# Fitting a nanobody to toxin HicA

The site on toxin HicA posed a mixed chemical problem. Hydrophobic side chains and exposed loop backbone lay beside charged and polar groups, so a nanobody had to cover the greasy surface without leaving buried polar atoms unpaired.

Target sequence: MPKLRPEKPTEVIRKLRQLGFEGPFGGGRHPVMRRPQTGKKISVPMHKGQDLPIGTLRAILRAVGISIEEWAKL

Starting nanobody: ELQLVESGGGLVQAGGSLTVSCAASGRTSGIFLMGWSRQAPGKERELVAVITSGGKTYYADTVKGRFTISRDNAKNTLYLQMNSLKPEDTAMYYCAATRLGRGELDYWGQGTQVTVSG

Predicted starting complex, target first:
Amino acid sequence: MPKLRPEKPTEVIRKLRQLGFEGPFGGGRHPVMRRPQTGKKISVPMHKGQDLPIGTLRAILRAVGISIEEWAKL
Amino acid sequence: ELQLVESGGGLVQAGGSLTVSCAASGRTSGIFLMGWSRQAPGKERELVAVITSGGKTYYADTVKGRFTISRDNAKNTLYLQMNSLKPEDTAMYYCAATRLGRGELDYWGQGTQVTVSG
């Protein structure tokens, strides 16, 4: 079974786009991705040169409603 | 090819309850989003509810508290439990789905008619 590991914010944004999210919107450190069909918004922390930690990534996957196995396939 | 077939529609009196179902068949691997839309004659199709493979849900304001979407990932079956039905809920109800890696509800069934009288 795949394990969740830290990922670059750009990779997280890429995967969110594959799940129907648009963005990122807003500048600064917490741009937002939005799924137009439902209005769902996901904040993606963007700290220069840093991967998103596993805890943050787990919260994003939970908010999106996707399993680690599915996320790993993106 | 992924195919979606709805069932369970029918005639029900106002205040009643009904469950509609949607069976997915064919290429069912990788289904991420499933949902229900409805269309009454002369009106635009309205998104009713969506559920992700991980169980995250969305409901249109017009049905919140009355409708419950659920899905059985092992059986690739989607359900919509409709309670406290009103004549305004009369519509053709369409099952929809998308695969992982796609951003839109790309697959649609033929629909099942729900008619609420009284």
């Amino acid at each position: 079974m795949p394990k969740l590991r830290p990922e670059k914010p750009t990779e997280v944004i890429r995967k969110l786009r594959q799940l129907g999210f648009e963005g990122p919107f807003g500048g600064g450190r917490h741009p937002v991705m939005r799924r137009p069909q439902t209005g769902k918004k996901i904040s993606v922390p963007m700290h220069k040169g840093q991967d998103l930690p596993i805890g943050t990534l787990r919260a994003i996957l939970r908010a999106v409603g996707i399993s680690i196995e599915e996320w790993a396939k993106l | 090819e992924l195919q979606l077939v709805e069932s369970g529609g029918g005639l029900v009196q106002a205040g009643g309850s009904l469950t509609v179902s949607c069976a997915a068949s064919g290429r069912t691997s990788g289904i991420f989003l499933m949902g229900w839309s409805r269309q009454a004659p002369g009106k635009e199709r309205e998104l009713v509810a969506v559920i992700t493979s991980g169980g995250k849900t969305y409901y249109a304001d017009t049905v919140k508290g009355r409708f419950t979407i659920s899905r059985d990932n092992a059986k690739n079956t989607l359900y919509l439990q409709m309670n406290s039905l009103k004549p305004e809920d009369t519509a053709m109800y369409y099952c929809a789905a998308t695969r992982l890696g796609r951003g839109e509800l790309d697959y649609w069934g033929q629909g099942t008619q729900v008619t609420v009288s009284g």

Numbering runs sequentially along each chain and follows no antibody scheme. All structures and effects came from comparing computer predictions, and none was measured.

Of the nanobody's binding loops, CDR1 initially lay against target L19 and I66, CDR2 around target T38 and G65, and CDR3 against target Q18, E70, K73 and L74.

## Mutant 1: K56D and Y58D

In CDR2, K56 rested on target A63, near the like-charged K40, and Y58 lay against target T38. The binding prediction for this pair of replacements was essentially no change, so the starting design stayed.

D56 formed salt bridges with target R35 and K40, and D58 hydrogen-bonded to target T38. The cost of stripping water from the carboxylates may have cancelled the benefit.

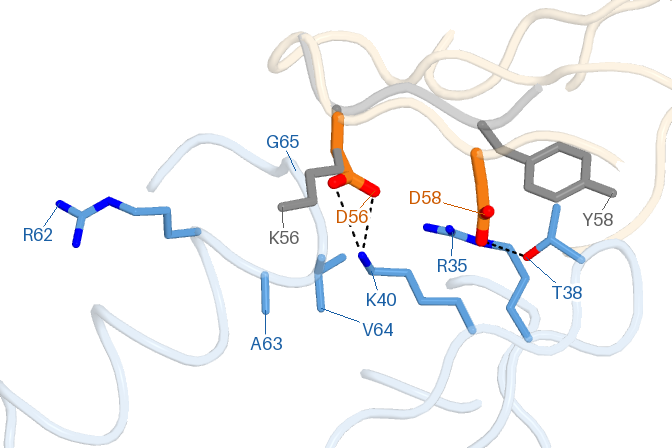
K56D and Y58D near target R35, T38 and K40, with old side chains gray, new ones orange and target residues blue. Each close-up shows one of several predicted models, with close polar atoms joined by dashes; the discussion ignores those that don't recur across predictions.

## Mutant 2: L105Q

L105, in CDR3, had no stable contact with the target. In this binder, glutamine there sharply reduced predicted binding and was dropped.

The mutant could not be placed reliably on HicA. Contacts did not explain the loss, though leucine may have supported the loop's shape.

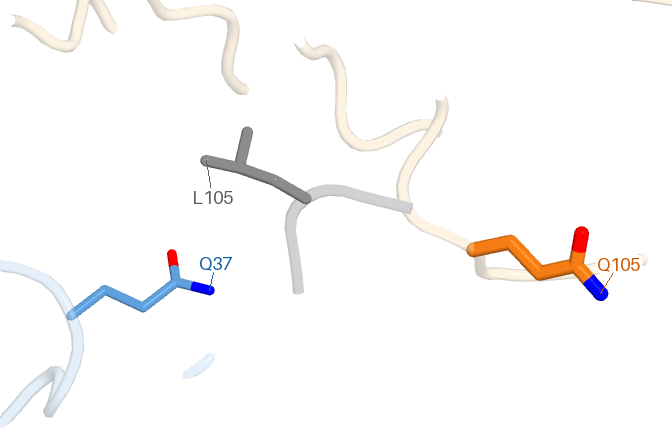
L105Q near target Q37, overlaid on the earlier design's pose.

## Mutant 3: G101S

G101, also in CDR3, grazed target Q18 and L74. Computationally, the serine mutant bound far less favorably than the starting design.

No dependable binding geometry emerged. Glycine allows backbone angles that other residues resist, and the loop may have needed them.

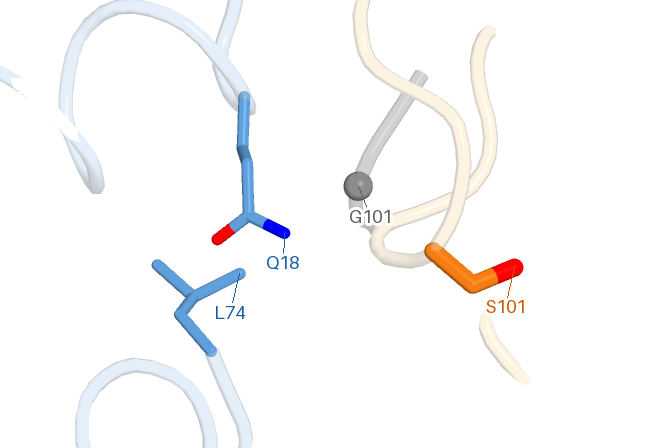
G101S beside target Q18 and L74.

## Mutant 4: K56V and Y58Q

These CDR2 replacements removed the lysine near target A63 and K40 and the tyrosine on target T38. With both applied, predicted binding rose greatly, making this the best design so far.

V56 nestled against target V64 and G65. Q58 hydrogen-bonded to both the side chain and backbone of target T38 and touched target K40. Relieved repulsion, nonpolar packing and new hydrogen bonds could all have helped, but neither replacement was tested alone.

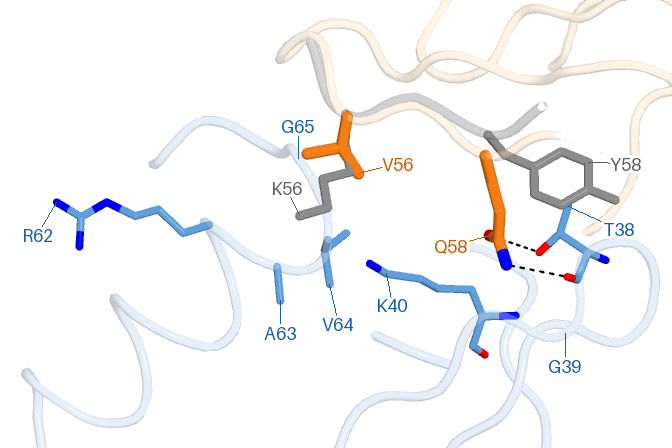
K56V and Y58Q with target T38, K40, V64 and G65.

## Mutant 5: S53N

S53, in CDR2, hydrogen-bonded to target E70. When asparagine was introduced into the best design so far, modelled binding declined steeply.

N53 kept that bond, and binder F32 gained contact with target E70, so the contacts left the loss unexplained. The longer amide perhaps fitted less comfortably than a compact hydroxyl.

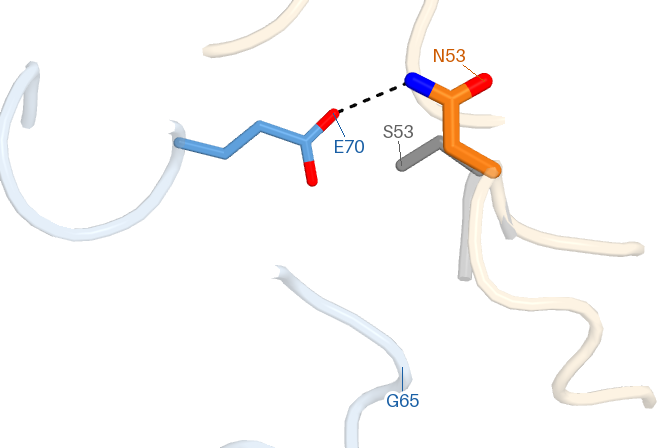
S53N near target G65 and E70.

## Mutant 6: G101M and G103M

Both CDR3 glycines brushed target Q18, with G101 also skimming target L74 and G103 target G20. The prediction for two methionines was a large loss of binding.

The complex had no trustworthy arrangement. Long side chains may have crowded or reshaped the loop, though their separate effects were unknown.

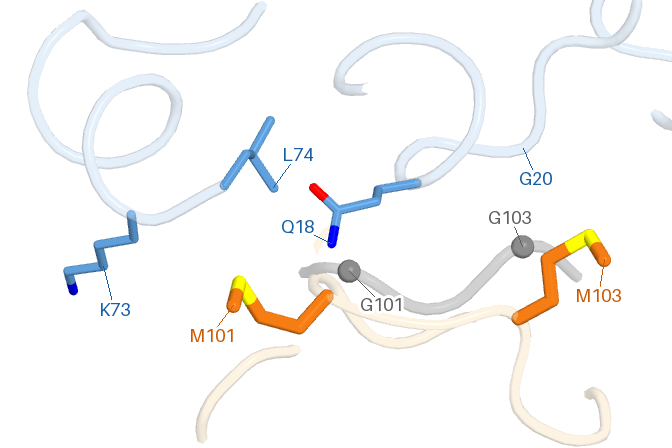
G101M and G103M with target Q18, G20 and L74.

## Mutant 7: F32L and L100I

F32 in CDR1 covered target L19, G65 and I66, while L100 in CDR3 leaned on target E70, K73 and L74. In this binder, the two replacements severely weakened predicted binding.

The mutant's position on HicA was uncertain. Both residues remained hydrophobic, which suggested that shape mattered at one position or both.

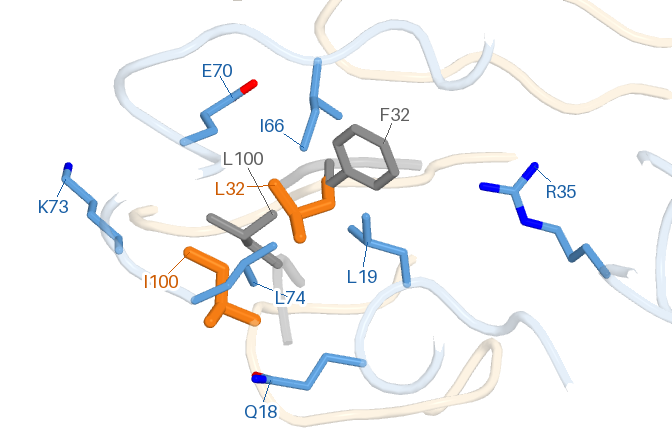
F32L and L100I with target L19, I66, E70, K73 and L74.

## Mutant 8: G101N

Asparagine replaced the CDR3 glycine that skimmed target Q18 and L74. Computationally, this mutant bound less favorably than the best design so far.

N101 retained only a faint contact with target Q18. Asparagine tolerates some glycine-like backbone angles, which might explain why the loss was not larger.

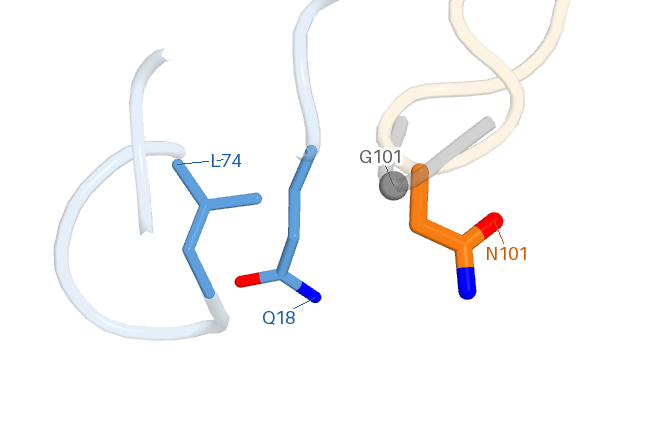
G101N beside target Q18 and L74.

## Mutant 9: G54V

G54, in CDR2, shared a backbone hydrogen bond with target G65. With valine in its place, predicted binding went up, and the replacement was carried forward.

V54 packed against target G65 and S67, and binder L105 gained packing and a backbone hydrogen bond with target Q37. These gains apparently outweighed losing the original bond, binder V56's contact with target V64, and binder R102's backbone bond to target Q18.

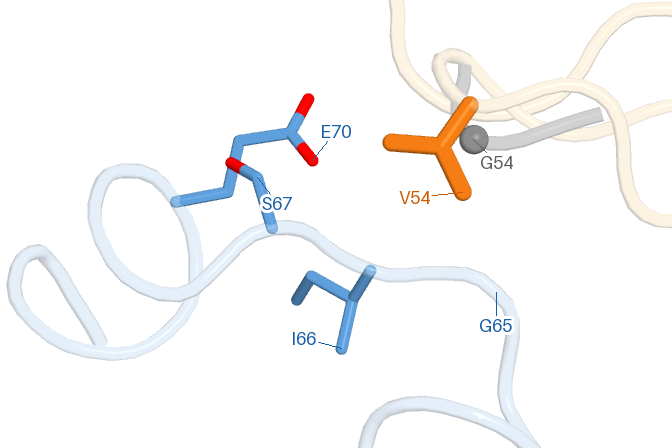
G54V near target G65, I66 and S67.

## Mutant 10: V56Y and G103F

V56 in CDR2 sat on target G65, and G103 in CDR3 now shared a backbone hydrogen bond with target Q18. When both aromatics entered the best design so far, computed binding fell sharply.

Y56 stayed on target G65 and hydrogen-bonded to K40, but F103 only grazed target R17 through G20. Its backbone bond vanished, as did binder L105's hold on target Q37, suggesting a disturbed CDR3.

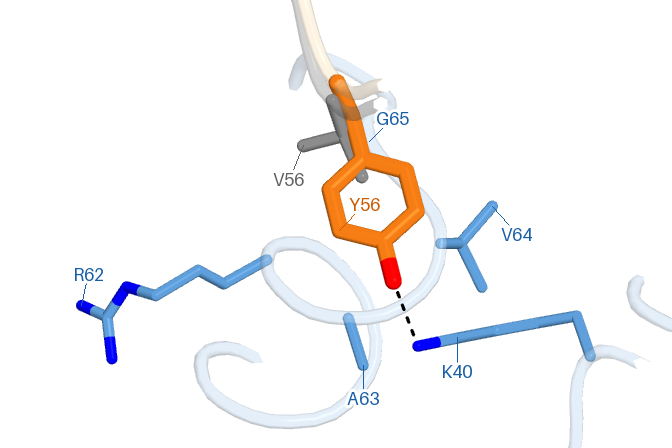
V56Y near target K40 and G65.

## Mutant 11: T52M and G101H

T52 in CDR2 touched target G65 and hydrogen-bonded to its backbone, while G101 in CDR3 brushed target Q18, L19 and L74. The predicted result was a large loss of binding.

The nanobody shifted, leaving M52 against target R35 and H101 only glancing contacts. Despite some new packing elsewhere, binder F32 left target G65 and I66, and binder S53 lost target E70. Either replacement could have displaced these likely anchors.

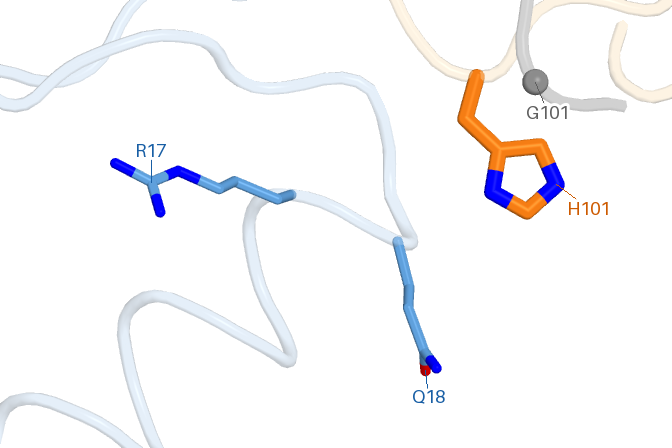
G101H near target R17 and Q18, with the old binder overlaid on the new pose.

## Mutant 12: Q58D and R102A

Q58 in CDR2 hydrogen-bonded to target T38 and touched K40, while R102 in CDR3 scarcely reached target Q18. In this binder, the pair did not appreciably alter predicted binding and was not kept.

D58 gained a salt bridge with target R35 but lost the bond to T38's backbone, and A102 remained marginal. Binder L105 also lost its bond to target Q37, so gains and losses plausibly balanced.

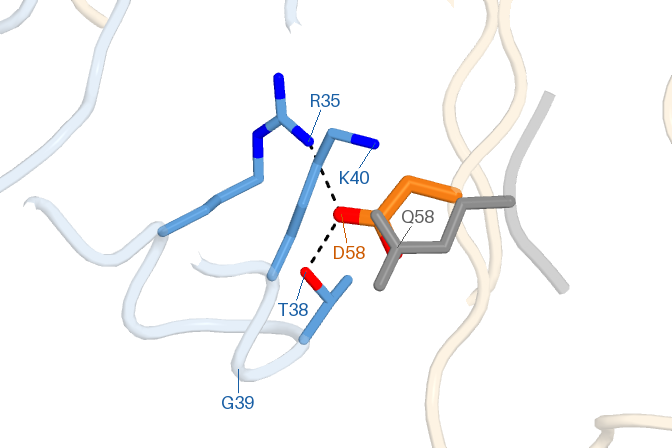
Q58D with target R35, T38 and K40.

## Mutant 13: G101L

Leucine replaced the CDR3 glycine lying lightly against target Q18, L19 and L74. Computationally, the mutant bound much less favorably than the best design so far.

L101 packed against target L74, but binder L105 lost its contacts with target Q37. A local contact seemingly came at the expense of the wider loop.

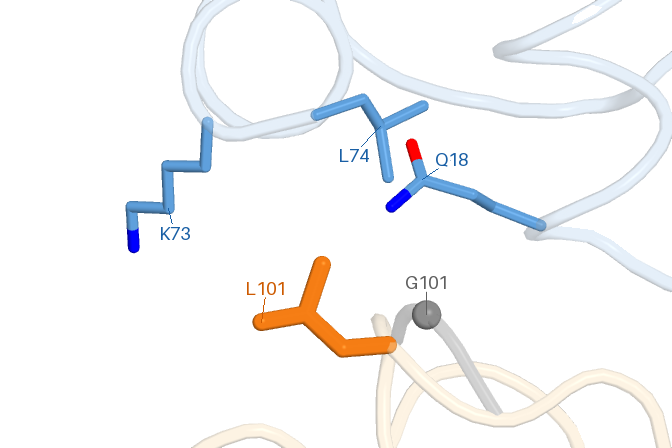
G101L near target Q18, K73 and L74.

## Mutant 14: T98E

T98, in CDR3, made no lasting contact with HicA. With glutamate there, predicted binding rose, and this became the best design so far.

E98 formed a salt bridge with target R35. Unlike the aspartates tried at 56 and 58, it paired a charge without surrendering existing contacts, which probably explained the gain.

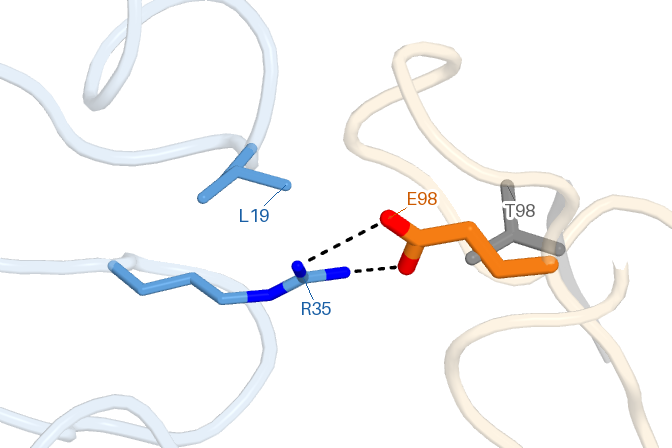
T98E with target L19 and R35.

## Mutant 15: F32R

The CDR1 ring of F32 covered target L19, G65 and I66. When arginine took its place, modelled binding declined drastically.

No reliable complex was predicted. A charged group was probably a poor match for this nonpolar patch.

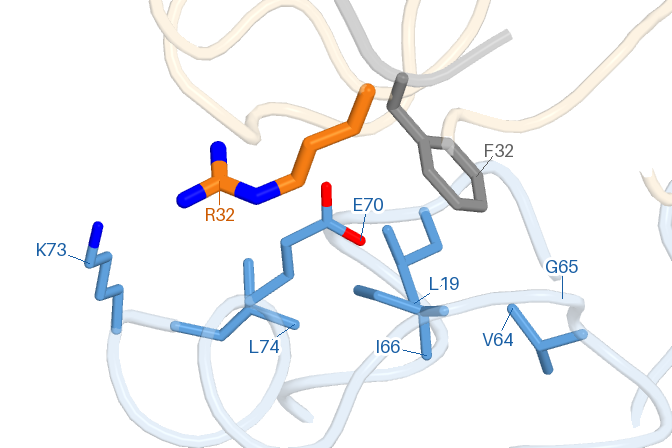
F32R near target L19, G65 and I66.

## Mutant 16: L100W

L100, in CDR3, rested against target E70, K73 and L74. The binding prediction for tryptophan was a large loss.

W100 kept target E70 and L74 but lost K73. Although binder V54 gained contact with target I66, binder G103 lost its backbone bond to target Q18, suggesting that the bulky ring displaced CDR3.

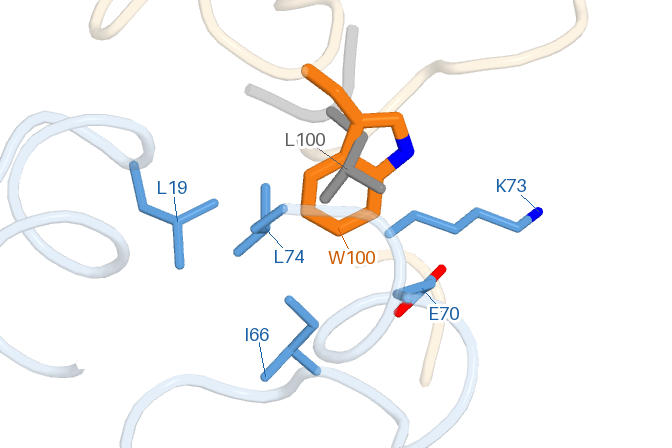
L100W with target E70, K73 and L74.

## The resulting design

The best design overall carried G54V, K56V, Y58Q and T98E. It was predicted to bind far better than the start, with a confidently modelled interface.

Final sequence: ELQLVESGGGLVQAGGSLTVSCAASGRTSGIFLMGWSRQAPGKERELVAVITSVGVTQYADTVKGRFTISRDNAKNTLYLQMNSLKPEDTAMYYCAAERLGRGELDYWGQGTQVTVSG

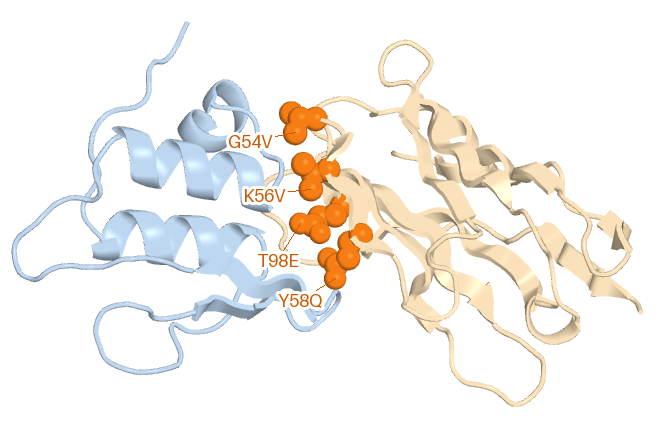
The final complex, with HicA pale blue, the nanobody pale orange and side chains that differ from the start as orange spheres.

## What HicA wanted from a binder

The predictions favored phenylalanine at binder position 32, over target L19 and I66, and leucine at 100, against target E70, K73 and L74. In CDR2, they favored the small hydroxyl residues T52 and S53 for bonding to target G65 and E70, valines at 54 and 56 around target G65, and glutamine at 58 beside target T38. In CDR3, they favored glutamate at 98 opposite target R35, glycines at 101 and 103, and leucine at 105 against target Q37.

They argued against every side chain tried at binder position 101, arginine at 32, asparagine at 53, tryptophan at 100 and glutamine at 105. A new contact alone did not ensure better predicted binding, especially when neighboring backbone hydrogen bonds were lost.